The starting design is an antibody Fv directed at a bacterial histidine kinase. All the structures here are models, and every gain, loss or tie in affinity is a computed estimate, not a measurement.

Target: MPRISDKVATAVYRITQESLTNVARHSGASRVDVFLRADDGALLLTVEDDGRGFDPDRLGESGGLGVIGMRERASLIGGTLSIGSRPGGGVRIDLNVPLDVAQGEPA

Starting design: VH: QVQLQESGPGLVKPSETLSLTCAVSGYSISSDYQWGWIRQPPGKGLEWIGSIYYNGRTYYNPSLKSRVTISVDTSKNQFSLKLSSVTAADTAVYYCAGPGPTYSQFSNWGQGTLVTVSS VL: QSVLTQPPSVSAAPGQKVTISCSGSSSYFRYLGVSWYQQLPGTAPKLLIYDNSWRPSGIPDRFSGSKSGTSATLGITGLQTGDEADYYCGTLNRRLRFVFGGGTKLEIK

Backbone model:
């Protein structure tokens, strides 16, 4: 794992925390997987659960997941946050931060 | 229901800039997902041009990167493609497309618009 | 040249089964799943399969997908004349750059 700036590490921690809270409160999941890796020029966080998920065609059903706050945290560190679902197949959250941004100075 | 519609000139002269707009209805494009442009030369396969995300970040096909700009106008719920310095090789059907269920796919596609590059 | 390789064409009779392959480098297949698109003549592509094997709402279960190693496969059973189309695989790499396969034309005899 390459060295990660304090700002990026904090944002990754907070996004992971919010994602796990969503699993605990909303998913009905029996399992959650969290992966943090640096590969192919990016720092990647994935949080994926096996819960109920939501219908992507009903985008309003993703409300209450704290997505606005997580998107703001991702944007502040130069990252891109995506959230998606498979009906009956859980929710997946991906954070992608370019490595030159994730390692910090010089920017 | 989410619907996408491409618009723009069907004929562009060589060396000029191709400019297209995708109007999105039934969904706000400032959401969590990606919005993309894909093209298909007549009789050939699909080629991803680039995508723009909710945070304004853009990602482009490396083969086109120096000539491509994708932008969003949230007040009009539209996103746009500009491809500079076009040649006959840029003649294609251009599609706009919206995000898939886990963001790494394209679910909702416009019907496509043919752009011909010719003198 | 596409980094995802598909056969240029396949053919089968109505009612039969066909498979379409998609192979590529490990850098494309290790991060995210493969998606499959159907393009009927004169129309825009349509998503058939995402994340290797999942079907969007409205896609019948006679369409199936799988991935093993650096190869993905679209399966179509109970072929109908309306399935005559071009089929593309696609995937997103870790730099958030998308790639399509070269496409496979399915002909129904």

Numbering runs sequentially along each chain and follows no antibody scheme. Binder residues carry VH or VL, and unprefixed residues belong to the target.

The Fv lies across a set of target strands and their flanking loops and helices. CDR-H1 reaches L59 and R71, CDR-H2 follows the stretch from G78 to L81, and CDR-H3 meets P56, S82, S85 and D94. On the light chain, CDR-L2 sits by R86, while CDR-L1 and CDR-L3 cover the region around D39, L44 and N96. This design is the first running best, and each step modifies whichever design holds that place.

## Step 1: VL Y28S

Here's what VL Y28S does to this binder: it lowers predicted affinity. This CDR-L1 tyrosine has no consistent contact with the target, yet with serine the complex cannot be modelled confidently. The ring may support the loop, but the contacts don't explain the loss.

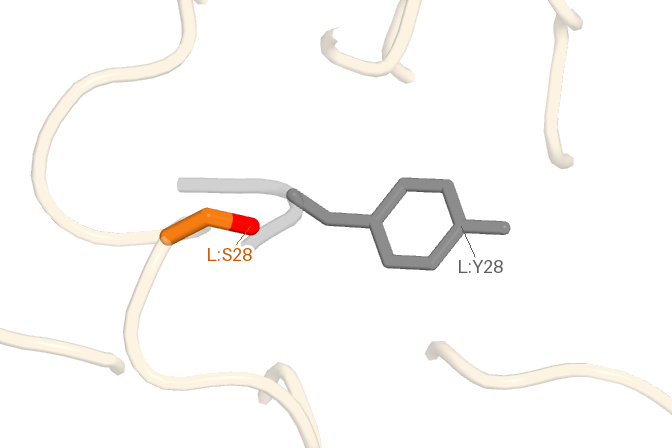
VL Y28S is overlaid on the earlier pose, old side chain gray and new one orange, with no target residue (blue in these close-ups) near enough to draw. These views use one predicted model apiece and draw its polar contacts as dashes; the discussion ignores those that don't recur across predictions.

## Step 2: VH Y33D

Provided VH Y33D is present, the binder's hold on the target is expected to loosen. The CDR-H1 tyrosine rests against L59, and the aspartate variant finds no reliable placement. A short, charged side chain is probably a poor substitute for an aromatic ring beside a leucine.

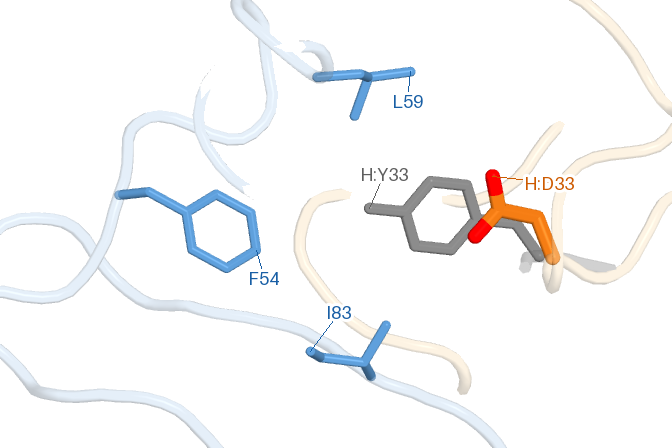
VH Y33D is overlaid on the earlier pose, with target F54, L59 and I83.

## Step 3: VH R57Y

Under VH R57Y, predicted affinity goes down. The CDR-H2 arginine lies against G78 and hydrogen-bonds to its backbone, whereas tyrosine leaves the docking uncertain. An exposed carbonyl suits a long, flexible donor, and a rigid ring may not reach it the same way.

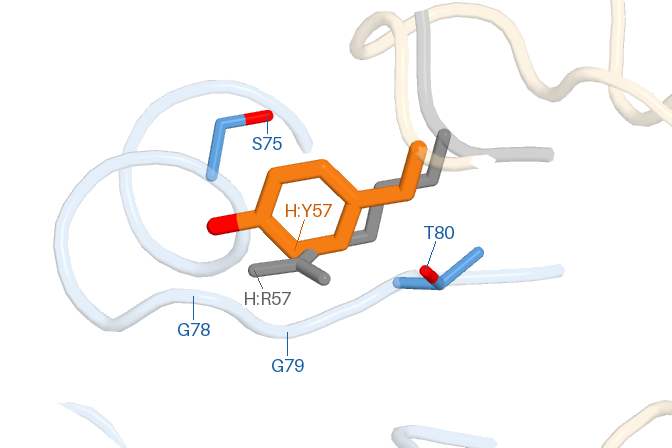
VH R57Y is shown with target S75, G78, G79 and T80.

## Step 4: VH Y103V

The replacement is VH Y103V, and the predicted outcome is a loss of affinity. In CDR-H3, the tyrosine spreads over S82 and D94 on the target's strands. Valine yields no dependable model of the complex, plausibly because it is too short to cover that surface.

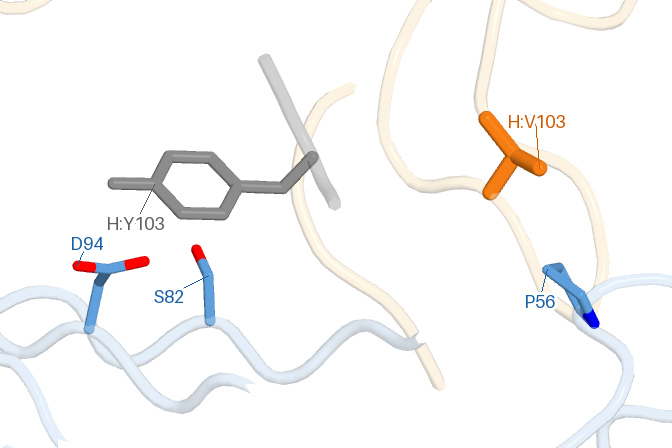
VH Y103V is overlaid on the earlier pose, with target P56, S82 and D94.

## Step 5: VH S104N

What VH S104N does is lower the computed affinity. This CDR-H3 serine makes no lasting target contact, and the asparagine variant has no well-defined binding position. The contacts offer no explanation.

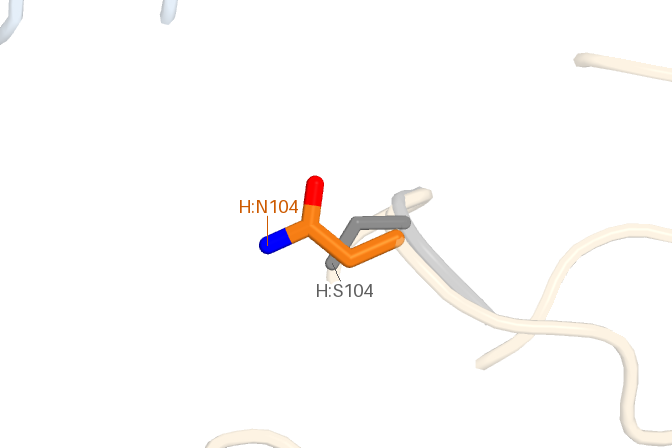
VH S104N is overlaid on the earlier pose, with no target residue close enough to draw.

## Step 6: VH N55L

With VH N55L in place, the hold on the target is predicted to loosen. The CDR-H2 asparagine hydrogen-bonds to T80 and to the backbone of G79. Leucine is similar in size but its side chain can make neither bond, which likely explains why the variant cannot be placed with confidence.

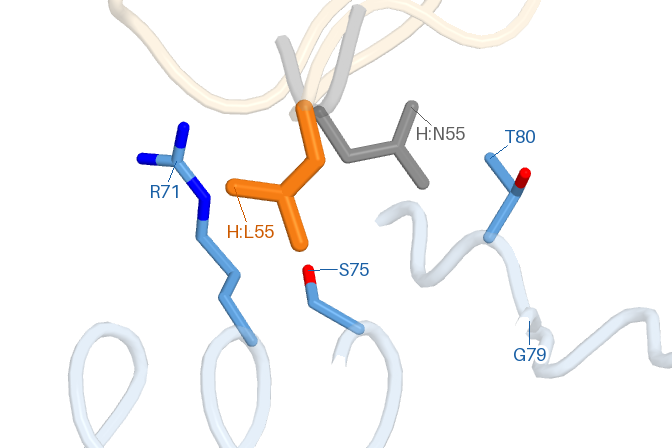
VH N55L is overlaid on the earlier pose, with target R71, S75, G79 and T80.

## Step 7: VH S31D, VH R57H and VL L96T

Under VH S31D, VH R57H and VL L96T together, modelled affinity falls. Beforehand, VH S31 grazes R71, VH R57 bonds to the G78 backbone, and VL L96 in CDR-L3 leans on T80 and N96. Afterwards there is no trustworthy pose to inspect. An aspartate near R71 looks reasonable, but histidine shortens the reach toward G78 and threonine offers less nonpolar surface. The blame cannot be assigned to any one replacement.

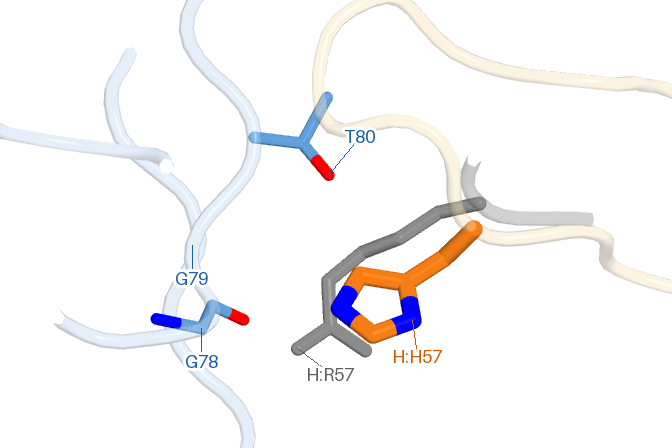
VH R57H is overlaid on the earlier pose, with target G78, G79 and T80.

## Step 8: VH Y53V

For VH Y53V, the prediction is a loss of affinity. The CDR-H2 tyrosine sits against T80, and with valine the docking becomes uncertain. The smaller side chain presumably leaves that threonine poorly covered.

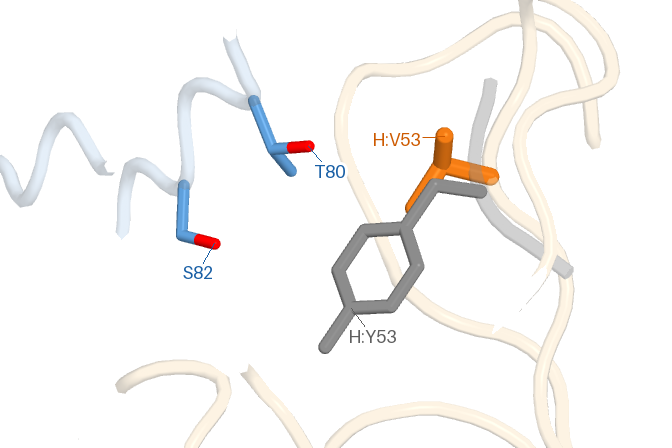
VH Y53V is shown with target T80 and S82.

## Step 9: VH Y33T, VH Y54F and VL Y31R

Here's what VH Y33T, VH Y54F and VL Y31R do together: they lower predicted affinity. VH Y33 had touched L59, VL Y31 had touched L44, and VH Y54 had lain against R71 and L81, bonding to the L81 backbone. The variant gives no convincing complex. Phenylalanine lacks the hydroxyl for that bond, and the other replacements take rings away from leucines, so any of them could contribute. The starting design remains the running best.

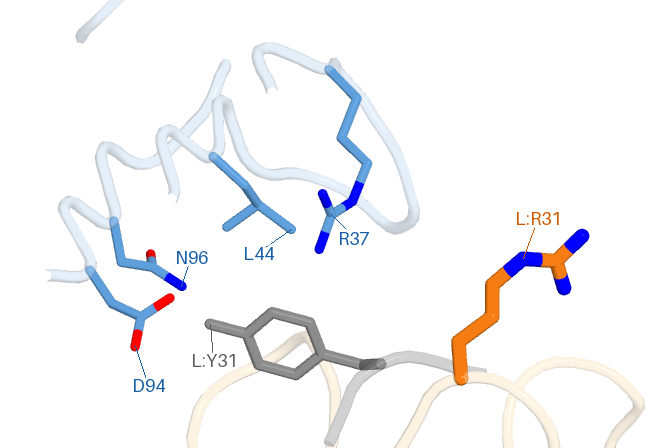
VL Y31R is overlaid on the earlier pose, with target R37, L44, D94 and N96.

## Step 10: VH Y27R, VH D32S and VL R94S

Provided VH Y27R, VH D32S and VL R94S are present, the hold on the target is predicted to tighten greatly. Both CDR-H1 positions let go: VH Y27 had touched L59, and VH D32 had touched I83 and formed a salt bridge with R71, but neither new residue keeps a regular contact.

In CDR-L3, VL R94 had paired with D39 while sitting close to the like-charged R37. Serine removes that mismatch, hydrogen-bonds to the D39 backbone, and keeps both the L44 contact and the main-chain bond to N96.

The pose shifts as well. VL R30 takes over the salt bridge to D39, the VL Y31 backbone bonds to R92, and VH T102 meets G84. Meanwhile VH Y33 leaves L59, and VH P101 loses its main-chain bond to S85. Relief of repulsion near R37 is an attractive explanation, but no replacement is tested alone. All three carry forward in the new running best.

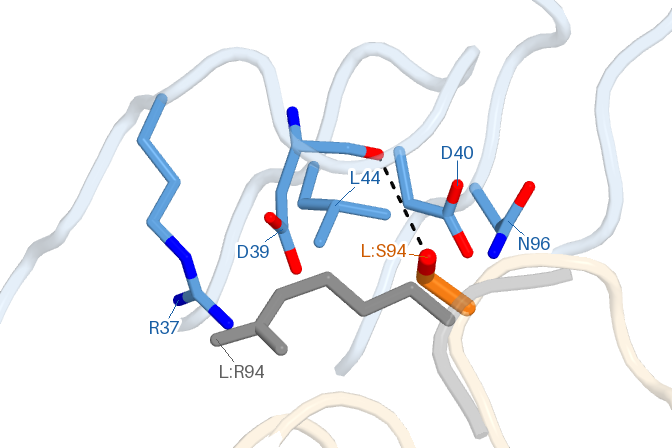
VL R94S is shown with target R37, D39, D40, L44 and N96.

## Step 11: VH S28K, VL S27P and VL S94T

Under VH S28K, VL S27P and VL S94T, predicted affinity drops sharply. VH S28 only brushes E61 and VL S27 has no regular partner, whereas VL S94 engages D39, L44 and N96. The variant cannot be docked reliably. Threonine's extra methyl might crowd that site, or proline might distort CDR-L1, but the effects cannot be separated.

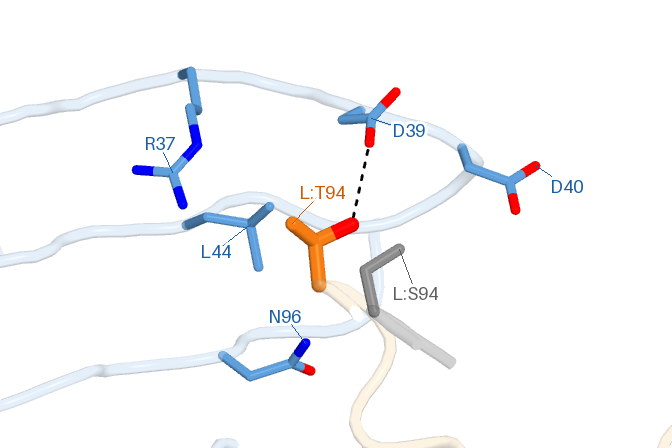
VL S94T is shown with target R37, D39, D40, L44 and N96.

## Step 12: VL Y50F

The replacement is VL Y50F, and the predicted outcome is essentially no change in affinity. This framework position lies against R86 with either side chain, suggesting that the ring is sufficient here and the hydroxyl adds little. The running best keeps its tyrosine.

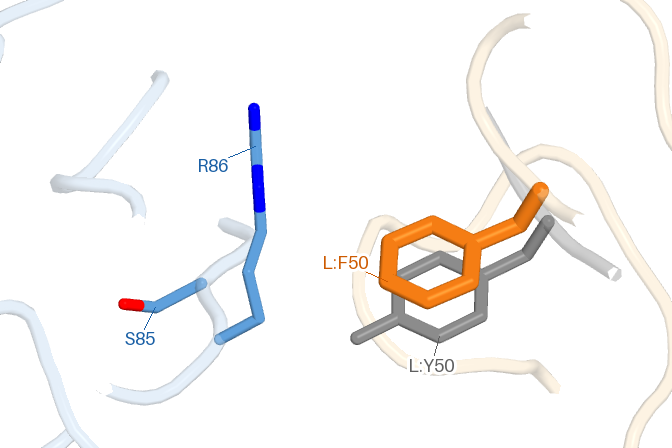
VL Y50F is shown with target S85 and R86.

## Step 13: VH S28V

What VH S28V does is leave computed affinity about the same. The serine's glancing contact with E61 disappears, and valine finds no steady partner. This edge of CDR-H1 seems to contribute little, and the replacement is not kept.

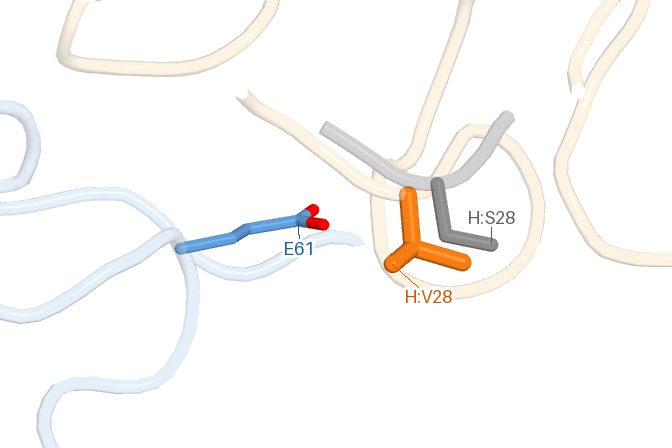
VH S28V is shown with target E61.

## Step 14: VH P99S

With VH P99S in place, the binder's hold is expected to tighten. Neither proline nor serine at this CDR-H3 position makes a sustained target contact, so the effect appears indirect. VH Y33 gains a hydrogen bond to T80, VH Y54 gains one to the R71 backbone, and VH N55 settles against S75. In exchange, VH N55 loses its bond to T80, VH T102 leaves G84, and VH Y103 leaves S82.

Removing proline's backbone constraint may let the heavy-chain loops seat more comfortably. This variant becomes the running best.

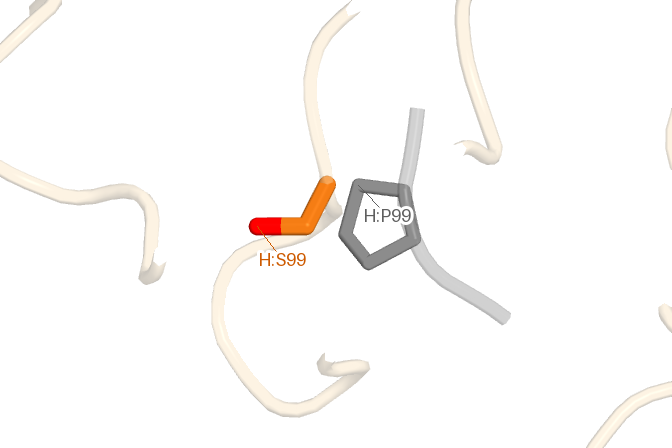
VH P99S is shown, with no target residue close enough to draw.

## Step 15: VH Y33E, VH T102I and VL L96N

Under VH Y33E, VH T102I and VL L96N, predicted affinity goes down steeply. VH Y33 had covered T80, L81 and S82 and bonded to T80, while the glutamate touches only R71. VH I102 extends the threonine's F54 contact to P56 and V67. VL N96 trades the leucine's contact with target N96 for a hydrogen bond to T80 and a contact with P98.

The Fv moves, bringing VL Y28 against D40 and A42 and VL Y31 against R37. However, VH Y54 loses T80 and its bond to the L81 backbone, and VH N55 loses its bond to G79. The new contacts apparently cannot make up for the weakened grip from G79 to S82, though no single replacement can be blamed.

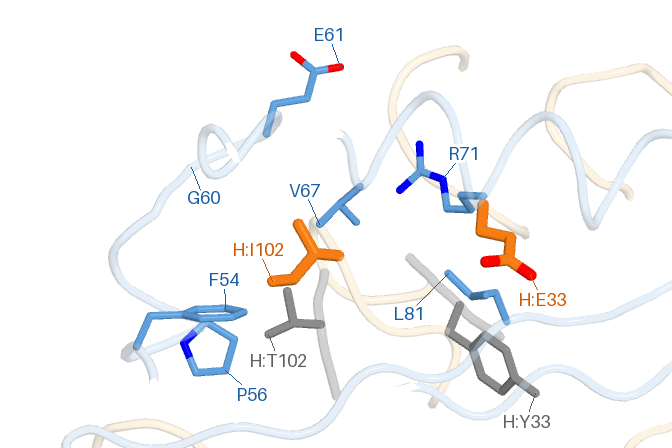
VH T102I and VH Y33E are shown with target F54, P56, G60, E61, V67, R71 and L81.

## Step 16: VH Y53W

For VH Y53W, the prediction is a large loss of affinity. Tryptophan still rests on T80, but its neighbours rearrange. VH Y33 loses both its packing and its hydrogen bond with T80, bonding instead to the I83 backbone, and VH Y54 loses its bond to the R71 backbone. VH N55 regains its bond to T80 and the VL R30 backbone bonds to R37, apparently without compensating.

The larger ring probably crowds the tyrosine cluster. Since valine also fared worse, in the starting design, this position seems to need a ring of about tyrosine's size.

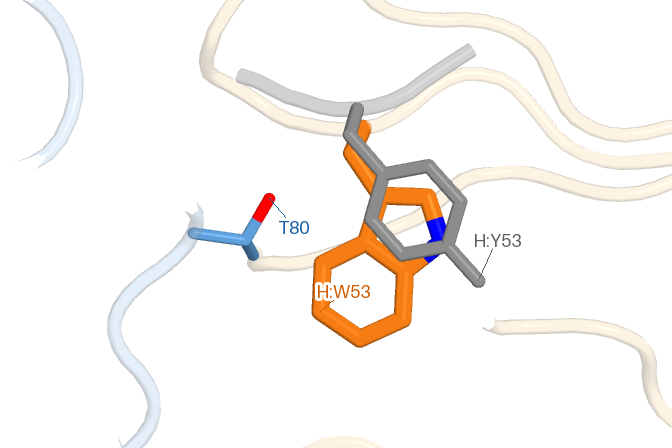
VH Y53W is shown with target T80.

## Step 17: VH S32D

Here's what VH S32D does to this binder: it raises predicted affinity. The original aspartate returns, but its salt bridge with R71 does not, and like the serine it has no persistent target contact. Elsewhere, VH Y103 gains a contact with D57 and VL L32 leaves S82. These changes don't clearly explain the gain, though the result suggests that removing this aspartate was not what helped in step 10. The replacement is kept.

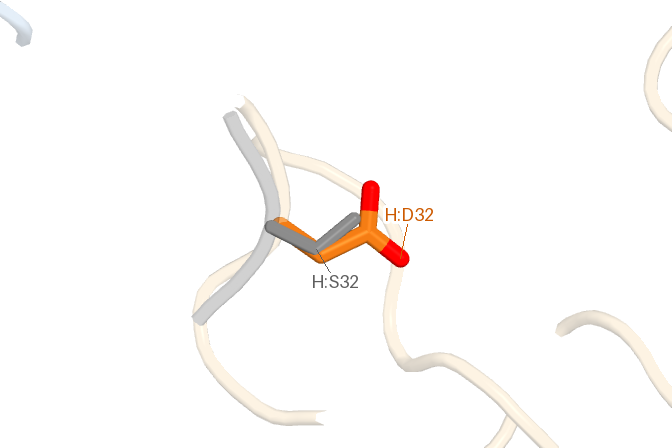
VH S32D is shown, with no target residue close enough to draw.

## The final design and what the target wants

The best design overall comes from step 17 and differs from the start by VH Y27R, VH P99S and VL R94S. It is predicted to bind far more strongly, with a confidently modelled interface.

Final design: VH: QVQLQESGPGLVKPSETLSLTCAVSGRSISSDYQWGWIRQPPGKGLEWIGSIYYNGRTYYNPSLKSRVTISVDTSKNQFSLKLSSVTAADTAVYYCAGSGPTYSQFSNWGQGTLVTVSS VL: QSVLTQPPSVSAAPGQKVTISCSGSSSYFRYLGVSWYQQLPGTAPKLLIYDNSWRPSGIPDRFSGSKSGTSATLGITGLQTGDEADYYCGTLNSRLRFVFGGGTKLEIK

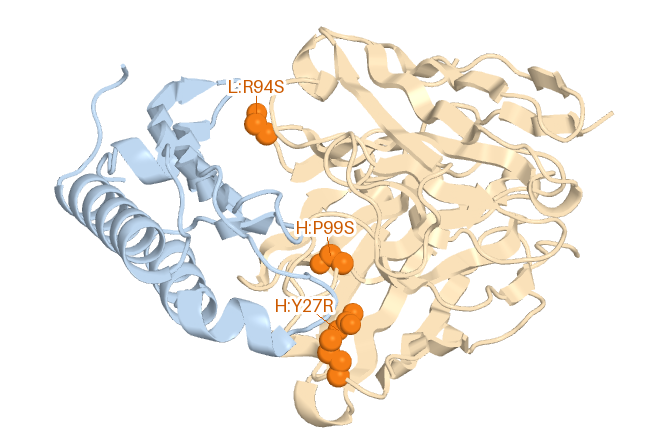
The whole final complex is shown with the target pale blue, the binder pale orange and the side chains that differ from the start as orange spheres.

Above all, the predictions favor a close fit around T80 and the neighbouring helix at R71 and S75. Tyrosines at VH 33, VH 53 and VH 54 supply the rings, with VH Y33 bonding to T80 and VH Y54 to the backbones of R71 and L81. Asparagine at VH 55 supplies a polar partner for the G79 backbone. Nearby, VH T102 and VH Y103 cover the loop carrying F54, P56 and D57, and the models prefer serine to proline at VH 99 and aspartate to serine at VH 32.

On the light chain, the favored arrangement has a small polar residue at VL 94, with VL R30 providing the positive charge for D39. VL Y31 and VL L96 lie against N96, while the rings at VL 50 and VL 54 cover the region around S85 and R86. Phenylalanine appears to serve as well as tyrosine at VL 50.

The predictions argue against shrinking the interface tyrosines, enlarging VH Y53, putting an acid at VH 33 or making VH 55 nonpolar. More tentatively, they discourage a positive charge beside R37. Positions with no direct contact also deserve care, since replacements there move predicted affinity in both directions.